# Fitting a nanobody to a serine-rich face of HDDC2

A protein surface rich in serine poses an awkward chemical problem. Its small hydroxyl groups are already well served by water, so a binder that covers them must make up for the hydrogen bonds it displaces, with little bulk to grip. The site considered here, on the 5'-deoxynucleotidase HDDC2 from Hyalella azteca, is such a surface: mostly helical, with serines scattered among nonpolar and charged side chains. All the structures and binding outcomes below come from computation, not from experiment.

Target sequence: MSNSKNCLEFFKQVSKLKHLERTGWVMKGIPHPETVSGHMYRMAVAAMMLDHSDNVDTNKVLRMCLVHDLAECEVGDITPHCGVSDEDKHKREMSTMSSLTSLLNPPVGSEMFNLLKEYEAQNTPESHLVKDLDKFDMILQAFEYEVSNNKPGWLEEFFLSTEGKFRHPRVMSWVAELKQQRLEFLKSNDPVQSASNSELKVSEK

Starting nanobody sequence: EVQLVESGGGLVQAGGSLRLSCVASGIDFDDDVFAWYRQPPGNERDWVATIGLRAIGYADSVKGRFTVSRDNAKNTLYLQMNSLEPEDTATYYCWDYVNDIWGQGTLVTVSS

Backbone model:
Amino acid sequence: MSNSKNCLEFFKQVSKLKHLERTGWVMKGIPHPETVSGHMYRMAVAAMMLDHSDNVDTNKVLRMCLVHDLAECEVGDITPHCGVSDEDKHKREMSTMSSLTSLLNPPVGSEMFNLLKEYEAQNTPESHLVKDLDKFDMILQAFEYEVSNNKPGWLEEFFLSTEGKFRHPRVMSWVAELKQQRLEFLKSNDPVQSASNSELKVSEK
Amino acid sequence: EVQLVESGGGLVQAGGSLRLSCVASGIDFDDDVFAWYRQPPGNERDWVATIGLRAIGYADSVKGRFTVSRDNAKNTLYLQMNSLEPEDTATYYCWDYVNDIWGQGTLVTVSS
Repeated sequence: MSNSKNCLEFFKQVSKLKHLERTGWVMKGIPHPETVSGHMYRMAVAAMMLDHSDNVDTNKVLRMCLVHDLAECEVGDITPHCGVSDEDKHKREMSTMSSLTSLLNPPVGSEMFNLLKEYEAQNTPESHLVKDLDKFDMILQAFEYEVSNNKPGWLEEFFLSTEGKFRHPRVMSWVAELKQQRLEFLKSNDPVQSASNSELKVSEK
Repeated sequence: EVQLVESGGGLVQAGGSLRLSCVASGIDFDDDVFAWYRQPPGNERDWVATIGLRAIGYADSVKGRFTVSRDNAKNTLYLQMNSLEPEDTATYYCWDYVNDIWGQGTLVTVSS
């Protein structure tokens, strides 16, 4: 079988991400929510905004963003609500990635597989930063949905789930600006006054 | 504990054939991906073939002459080498793609 046939099969599997809607948004009833590929794309754009002052291999961060959710083309976007343990999710993703990336000749295929392993291990600055970008893109998207649907505070649970979990200074600065803009949005939609909005609390489900 | 043990190497004349085996233990063989590599004397390790769950890939230098296969019942990976050339002389290794484990290698010498 020619290498081109295996490459085409790889492309066809990746193509599924272009249509796979993110489970978190589907569960909230958001019509036509972003796809997994759209999420990964914006993470990759954010990685391109990094430079030497961020103390990471920026090319590795970019590539890791594009690899980290690739297995979802087959296993789907597994959330905590799916009833799948972290260990089972890890095993499914690793099995899918080894099957997919082995379609590609070395070193490309094994390099992609190793990037996923590095991401899952969470032991490098690059893997930590990709995790931060993943969480940042999620809360940015949540805020954008609150605004476009005119539902202030609607997606607070996503903000609560990431509270205190950002580690990289560059991403923390983006998160701070996002939270400030969201605070202004929450205030402008509260006729009582902005001071009452400063005590907004959201229970965890 | 994952272990890979290659066998079947030896001396063969150019144009001949040889079948290598790699027996795996301590893994879920059916769901794993394996590769053959070879290291010619004094050179770096070169990729030969990969057998994945979806497809098989071959290096251009061996395409049409070598065939990789697996027997899941025996937890064994095979490399059938036909039309051997002196340039195929190397130590052949099997590699567990998922666990990043190498076998010990088996020497193949192709005499002219």

Residues are numbered sequentially along each chain, not by an antibody convention. Each design is made from, and compared with, the best one so far, called the baseline.

At the start, the binder's Val33 in CDR1 rests on target Ser98 and Ser102, and framework Trp47 lies against target Asn105 and Pro106. In CDR2, Arg54 forms a salt bridge with target Glu74. In CDR3, Tyr97 covers target Ser98, Ser102, Ser110 and Phe113 and hydrogen-bonds to Thr101 and the Gly109 backbone.

## Leu53Asp

With Leu53Asp, binding is expected to stay about level with the baseline. In CDR2, leucine packs against target Ser99, whereas aspartate hydrogen-bonds to it. A serine can accommodate either kind of neighbor, and the new bond may only repay the cost of taking a carboxylate out of water. Leu53 stays.

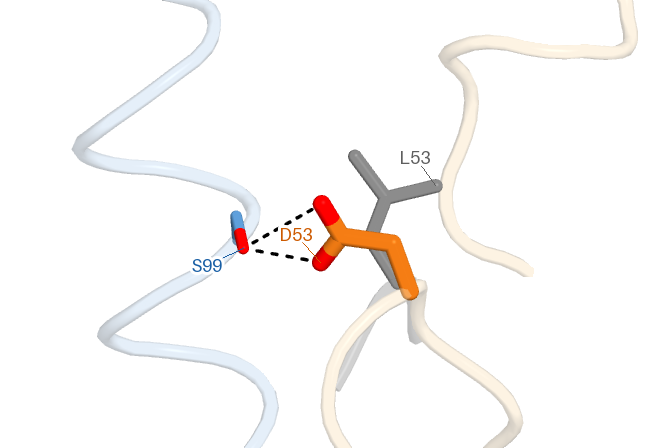
Leu53Asp is shown beside target Ser99, with the old side chain in gray, the new one in orange and the target in blue. In every panel, a dashed line is a polar contact in that particular model; only those that persist from model to model count as bonds in the text.

## Ala55Ile

Ala55Ile raises a flag for a large predicted loss of affinity. This CDR2 alanine only grazes target Met1, Asn6 and Leu103, and with isoleucine the binder has no reliable placement. Light contact need not mean spare room: a branched side chain probably crowds the target or distorts the loop. The baseline stands.

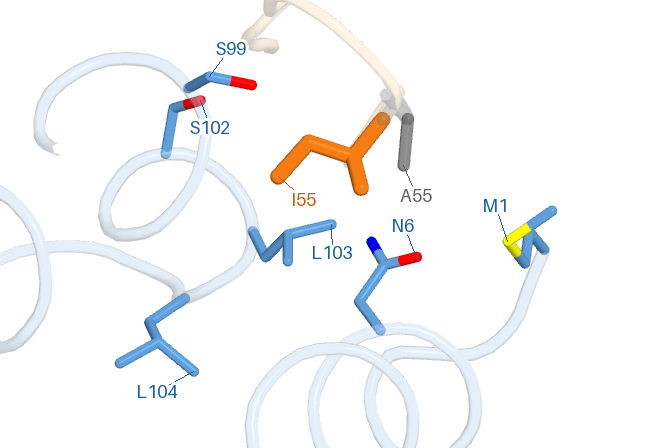
Ala55Ile is laid onto the earlier pose near target Met1, Asn6, Ser99, Ser102, Leu103 and Leu104.

## Leu53Phe + Arg54Gln + Asp100Ala

If Leu53Phe + Arg54Gln + Asp100Ala is built in, the target is predicted to find a far looser partner. No dependable pose emerges. Glutamine cannot reproduce Arg54's salt bridge to target Glu74, which is a plausible cause. However, phenylalanine also adds bulk beside target Ser99, and alanine removes a CDR3 charge near target Lys117, so the blame cannot be assigned. None is kept.

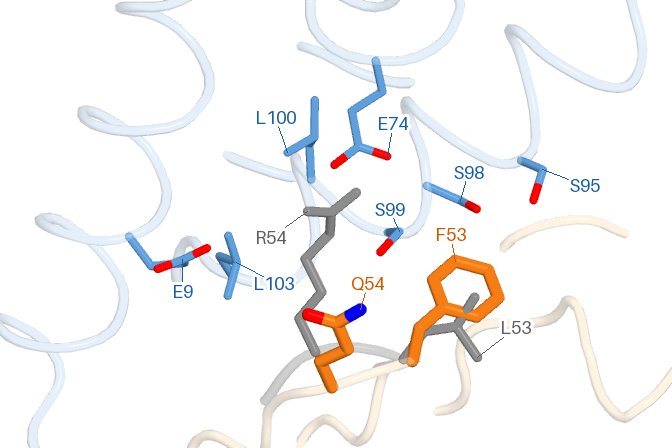
Arg54Gln and Leu53Phe are laid onto the earlier pose near target Glu9, Glu74, Ser95, Ser98, Ser99, Leu100 and Leu103.

## Gly52Thr

Grafting Gly52Thr onto the baseline greatly loosens its modelled grip. The CDR2 glycine just brushes target Ser102, and the threonine design finds no convincing fit. Glycine may be needed because it takes up so little space, or because it permits backbone angles that threonine resists. Gly52 remains.

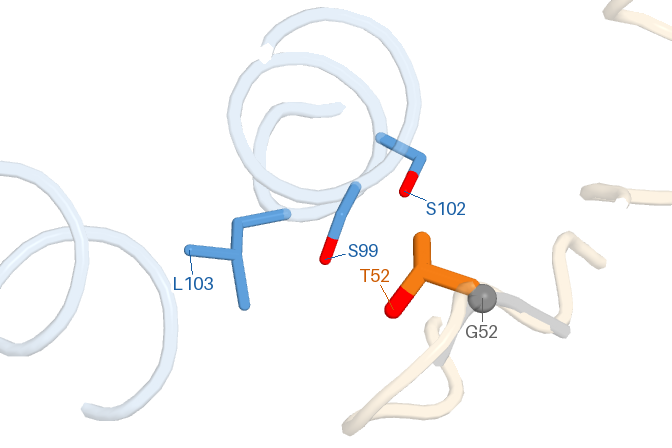
Gly52Thr is laid onto the earlier pose near target Ser99, Ser102 and Leu103.

## Asp100Glu

Once Asp100Glu is introduced, binding is expected to fall far below the baseline. The CDR3 aspartate makes only marginal contact with target Lys117, and glutamate keeps the charge while adding one methylene. Yet the complex no longer takes a trustworthy shape, a result the contacts do not explain. The replacement is dropped.

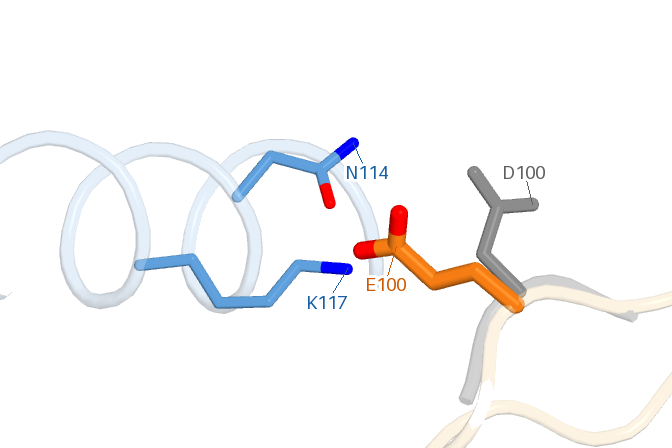
Asp100Glu is laid onto the earlier pose near target Asn114 and Lys117.

## Val98Asn

Val98Asn is flagged for a predicted gain in affinity. The CDR3 valine skims target Ser98, Phe113 and Lys117, while asparagine makes a hydrogen bond to that serine. An amide of similar size can donate or accept such bonds, and it probably gives the hydroxyl a partner that valine cannot supply. This design becomes the baseline.

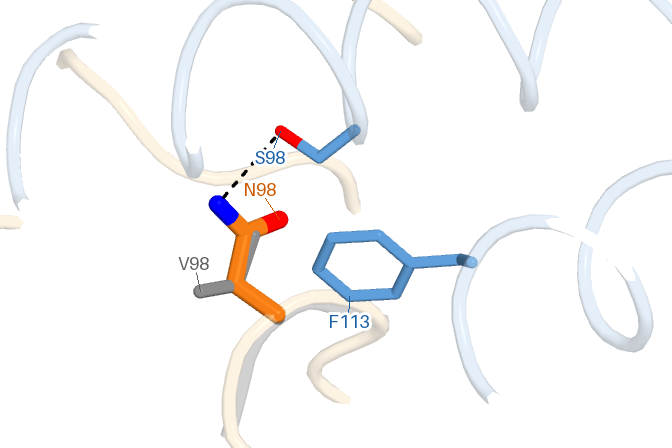
Val98Asn is shown with target Ser98 and Phe113.

## Val33Ser + Thr50Gln + Gly57Val

With Val33Ser + Thr50Gln + Gly57Val engineered in, the target is expected to find a tighter partner. Where Val33 simply packs, Ser33 hydrogen-bonds to target Ser98 and Ser102 and to the Ser98 backbone. In CDR2, Thr50 hardly reaches target Ser102, but the longer Gln50 packs against it and bonds to the backbone of target Ser102 and Leu104. Val57 adds glancing contacts around target Asn3 and Leu103, where glycine has no steady ones.

The binder's Asn98 also gains packing on target Phe113 and a backbone hydrogen bond to Lys117. A richer polar network seems the likely benefit, though no single replacement can claim it. All three enter the baseline.

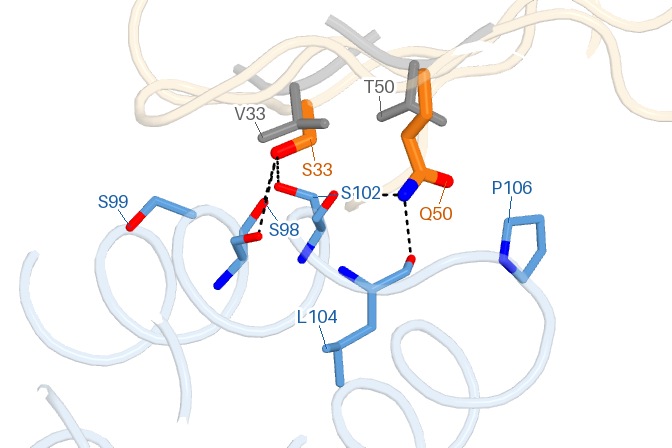
Val33Ser and Thr50Gln are shown with target Ser98, Ser99, Ser102, Leu104 and Pro106.

## Asn99Glu

Adding Asn99Glu leaves the predicted grip essentially unchanged. Glutamate might seem a natural match for target Lys117, but like the CDR3 asparagine it only grazes that residue, and no salt bridge forms. Elsewhere, the binder's Asp60 loses its packing on target Met1. Opposite charges apparently offer little without a close approach, and Asn99 is retained.

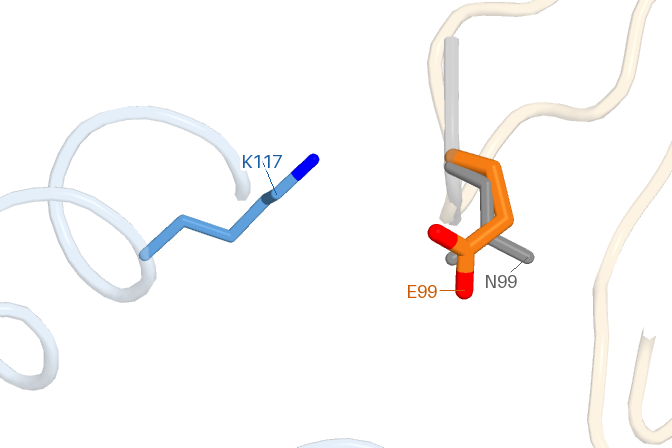
Asn99Glu is shown with target Lys117.

## Gln50Thr + Asn98Val

With Gln50Thr + Asn98Val, binding is expected to drop steeply from the baseline. Both positions revert to their starting residues, and the binder has no credible pose. Threonine is probably too short for Gln50's bonds to the target backbone, and valine has no polar group for target Ser98. Ser33 and Val57 thus appear to depend on at least one of these amides, both of which stay.

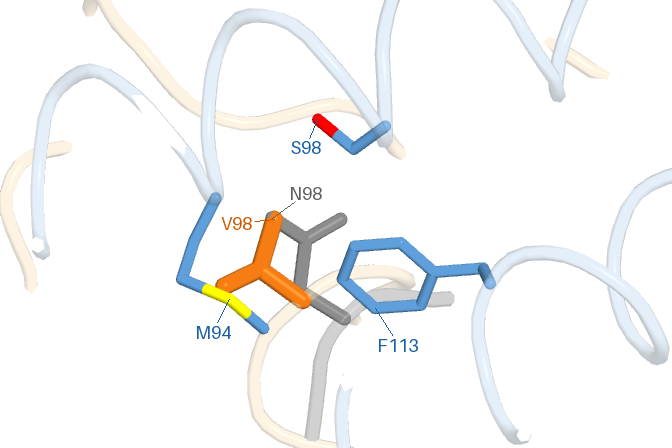
Asn98Val is shown with target Met94, Ser98 and Phe113.

## Ala59Leu + Tyr97Phe + Asn98Asp

The flag on Ala59Leu + Tyr97Phe + Asn98Asp is a large predicted affinity loss. The binder's placement becomes uncertain. Phenylalanine keeps the ring of Tyr97 but lacks its hydroxyl, endangering bonds to target Thr101 and the Gly109 and Ser110 backbone. Aspartate trades Asn98's hydrogen-bond donor for a charge beside target Ser98 and Phe113. Leucine enlarges a CDR2 position with no steady target contact. Any of these could contribute, and all are discarded.

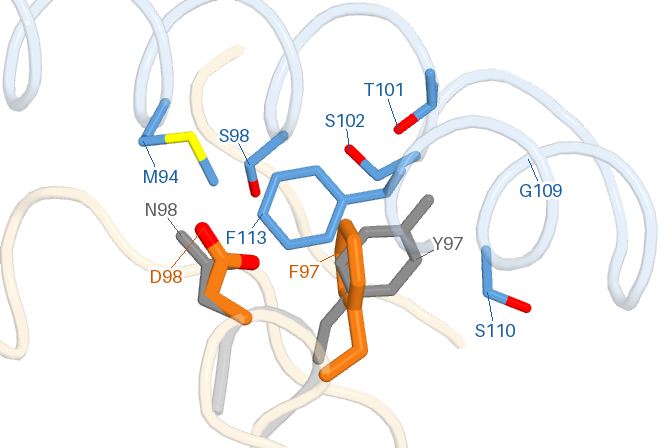
Tyr97Phe and Asn98Asp are laid onto the earlier pose near target Met94, Ser98, Thr101, Ser102, Gly109, Ser110 and Phe113.

## Leu53Ile + Tyr97Pro

If the binder carries Leu53Ile + Tyr97Pro, the target is predicted to hold it much more loosely. No well-defined complex results. Proline removes the ring lying on target Ser102, Ser110 and Phe113, along with the hydroxyl, and constrains the CDR3 backbone. That looks more disruptive than reshaping the leucine beside target Ser99, although the effects are not separated here. The baseline is unchanged.

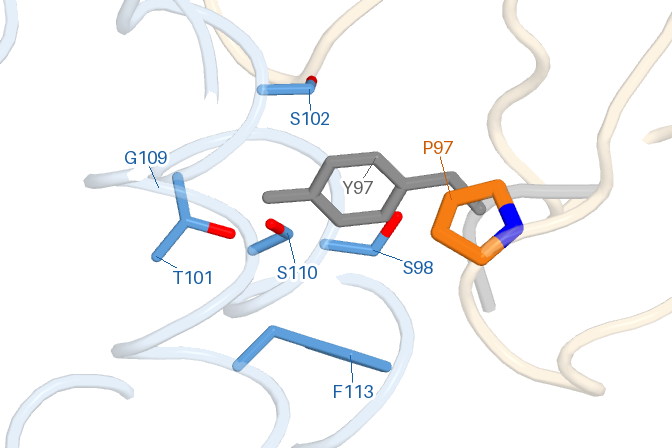
Tyr97Pro is laid onto the earlier pose near target Ser98, Thr101, Ser102, Gly109, Ser110 and Phe113.

## Ala55Gly + Ile56Ser

Grafting Ala55Gly + Ile56Ser onto the baseline improves its modelled grip. Both CDR2 residues shrink. Alanine brushes target Asn6 and Leu103, and glycine only the latter. Ile56 has by now lost its original backbone hydrogen bond to target Asn6, and Ser56 restores it. The binder's Arg54 gains packing on target Gln13, while Asp60 leaves target Met1.

Less bulk may let the loop settle better, which would fit the result for Ala55Ile. The pair is carried forward as the new baseline.

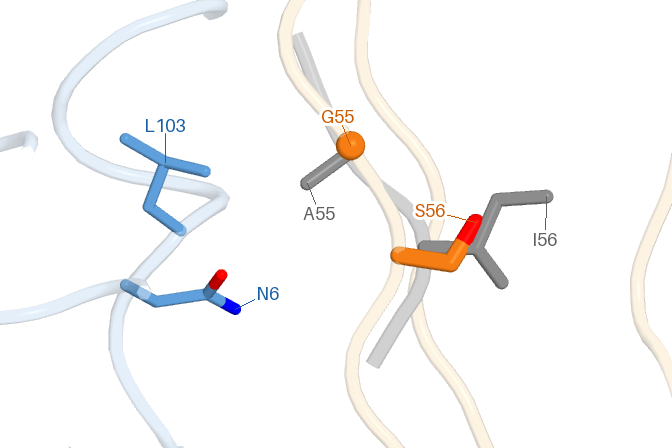
Ile56Ser and Ala55Gly are shown with target Asn6 and Leu103.

## Ser56Asp + Asn99Ser

Once Ser56Asp + Asn99Ser is applied, binding is expected to decrease from the baseline. Asp56 keeps the backbone bond to target Asn6, while the binder's Ser99 loses asparagine's faint contact with target Lys117. The clearer changes lie elsewhere: Ser33 loses its bonds to target Ser98, and Gln50 stops packing on target Ser102. A new bond from binder Asp31 to target Ser95 evidently does not compensate. The binder may have shifted slightly, and neither replacement is kept.

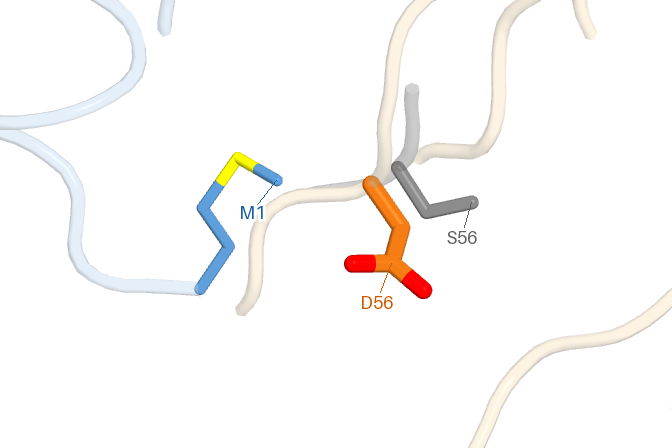
Ser56Asp is shown with target Met1.

## Arg54Glu + Ser56Asp

Arg54Glu + Ser56Asp draws a flag for a severe predicted loss of affinity. In the baseline, Arg54 forms salt bridges with target Glu9 and Glu74, bonds to Ser99 and packs on Gln13, Ser99, Leu100 and Leu103. Glutamate retains some packing and a backbone bond to target Ser99, but loses both bridges and puts negative charge near target Glu9. Asp56 again keeps the bond to target Asn6.

The preceding design also carries Asp56 and suffers less, which points toward the charge reversal without strictly isolating it. The baseline holds.

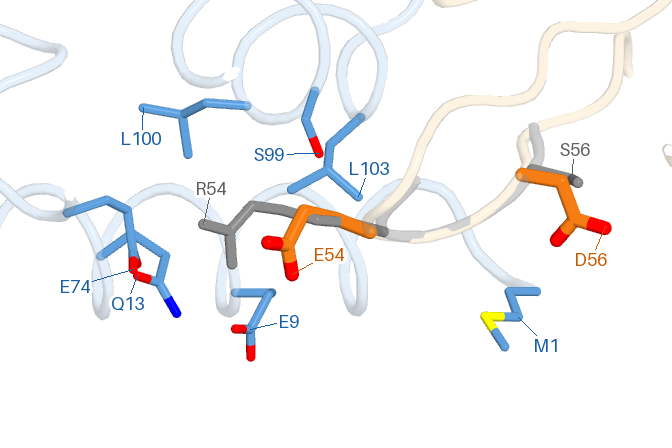
Arg54Glu and Ser56Asp are shown with target Met1, Glu9, Gln13, Glu74, Ser99, Leu100 and Leu103.

## Asp28Glu + Tyr97Ser

If Asp28Glu + Tyr97Ser is introduced, the target is expected to find a much looser partner. The binder cannot be placed with confidence. Asp28, in CDR1, scarcely meets target Lys91, and glutamate preserves its charge. Serine keeps a hydroxyl at position 97 but lacks the ring that carries it toward target Thr101 and Gly109 and covers Phe113. That is the likelier cause, though Asp100Glu warns against assuming a mild replacement is harmless. Both are dropped.

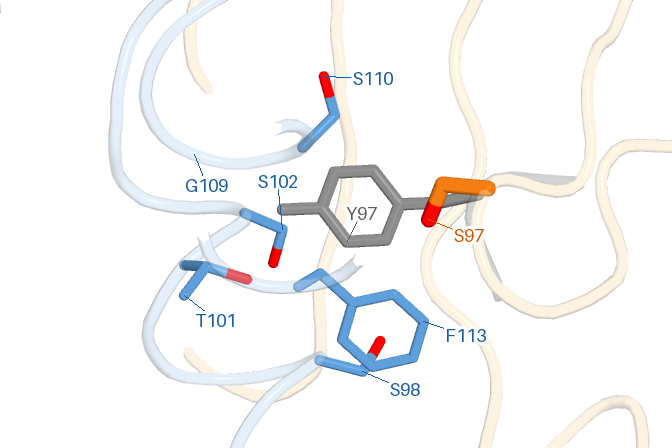
Tyr97Ser is laid onto the earlier pose near target Ser98, Thr101, Ser102, Gly109, Ser110 and Phe113.

## Ser33Leu + Leu53Asn

Placing Ser33Leu + Leu53Asn on the baseline sharply loosens its predicted grip. The pose is again unreliable. Leucine adds bulk and cannot make Ser33's side-chain bonds to target Ser98 and Ser102, while asparagine replaces Leu53's nonpolar contact with target Ser99. Since position 53 tolerates aspartate in the starting design, suspicion falls more on Leu33, without proof. Neither is adopted.

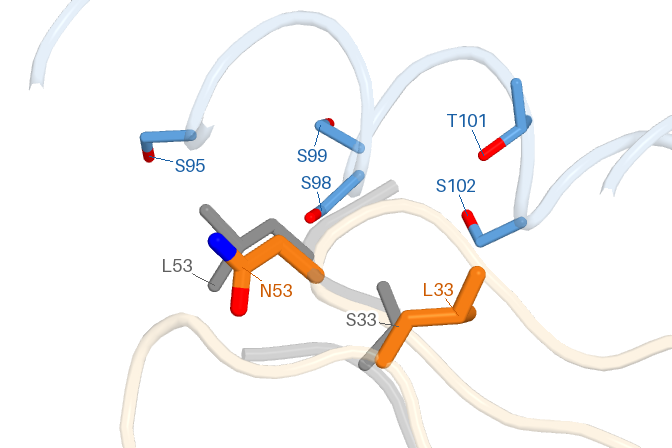
Ser33Leu and Leu53Asn are shown with target Ser95, Ser98, Ser99, Thr101 and Ser102.

## The resulting design

The best design overall carries Val33Ser + Thr50Gln + Ala55Gly + Ile56Ser + Gly57Val + Val98Asn. It is predicted to bind far better than the starting nanobody, with a confidently modelled interface.

Final sequence: EVQLVESGGGLVQAGGSLRLSCVASGIDFDDDSFAWYRQPPGNERDWVAQIGLRGSVYADSVKGRFTVSRDNAKNTLYLQMNSLEPEDTATYYCWDYNNDIWGQGTLVTVSS

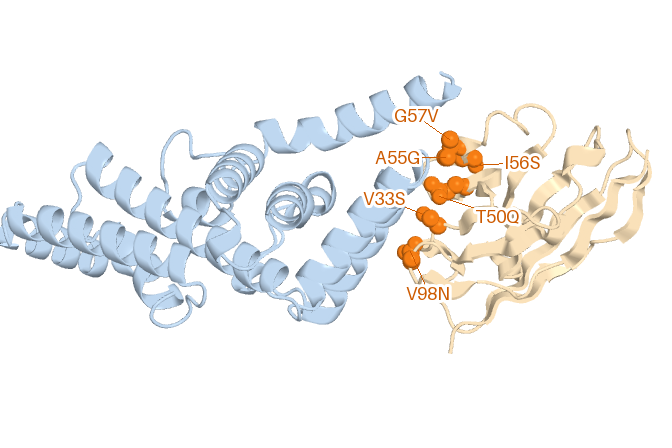
The whole final complex is shown with the target in pale blue, the binder in pale orange and the side chains that differ from the start as orange spheres.

## What this target wants from a binder

The predictions favor neutral hydrogen-bonding groups of the right reach along the target's serine-rich helix: a small Ser33 for target Ser98 and Ser102, an Asn98 amide for target Ser98, and a longer Gln50 for the backbone of target Ser102 and Leu104.

They also favor keeping two large anchors, although neither is replaced on its own here. Arg54 supplies positive charge for target Glu9 and Glu74, with a long stem to pack on the nearby leucines. Tyr97 supplies a ring for target Phe113 and a hydroxyl for the region around Thr101 and Gly109. At the edges, Trp47 covers target Asn105 and Pro106, Val57 meets target Asn3, and framework Lys63 bonds to target Ser2.

In CDR2, the predictions prefer small residues, with glycine at 52 and 55 and serine at 56. Leu53Asp and Asn99Glu are each tolerated without predicted benefit. The changes to avoid are branched bulk at 52 or 55, lengthening Asp100, reverting both amides at 50 and 98, and probably a large nonpolar residue at 33, acids at 54 and 56, or any loss of Tyr97's ring or hydroxyl.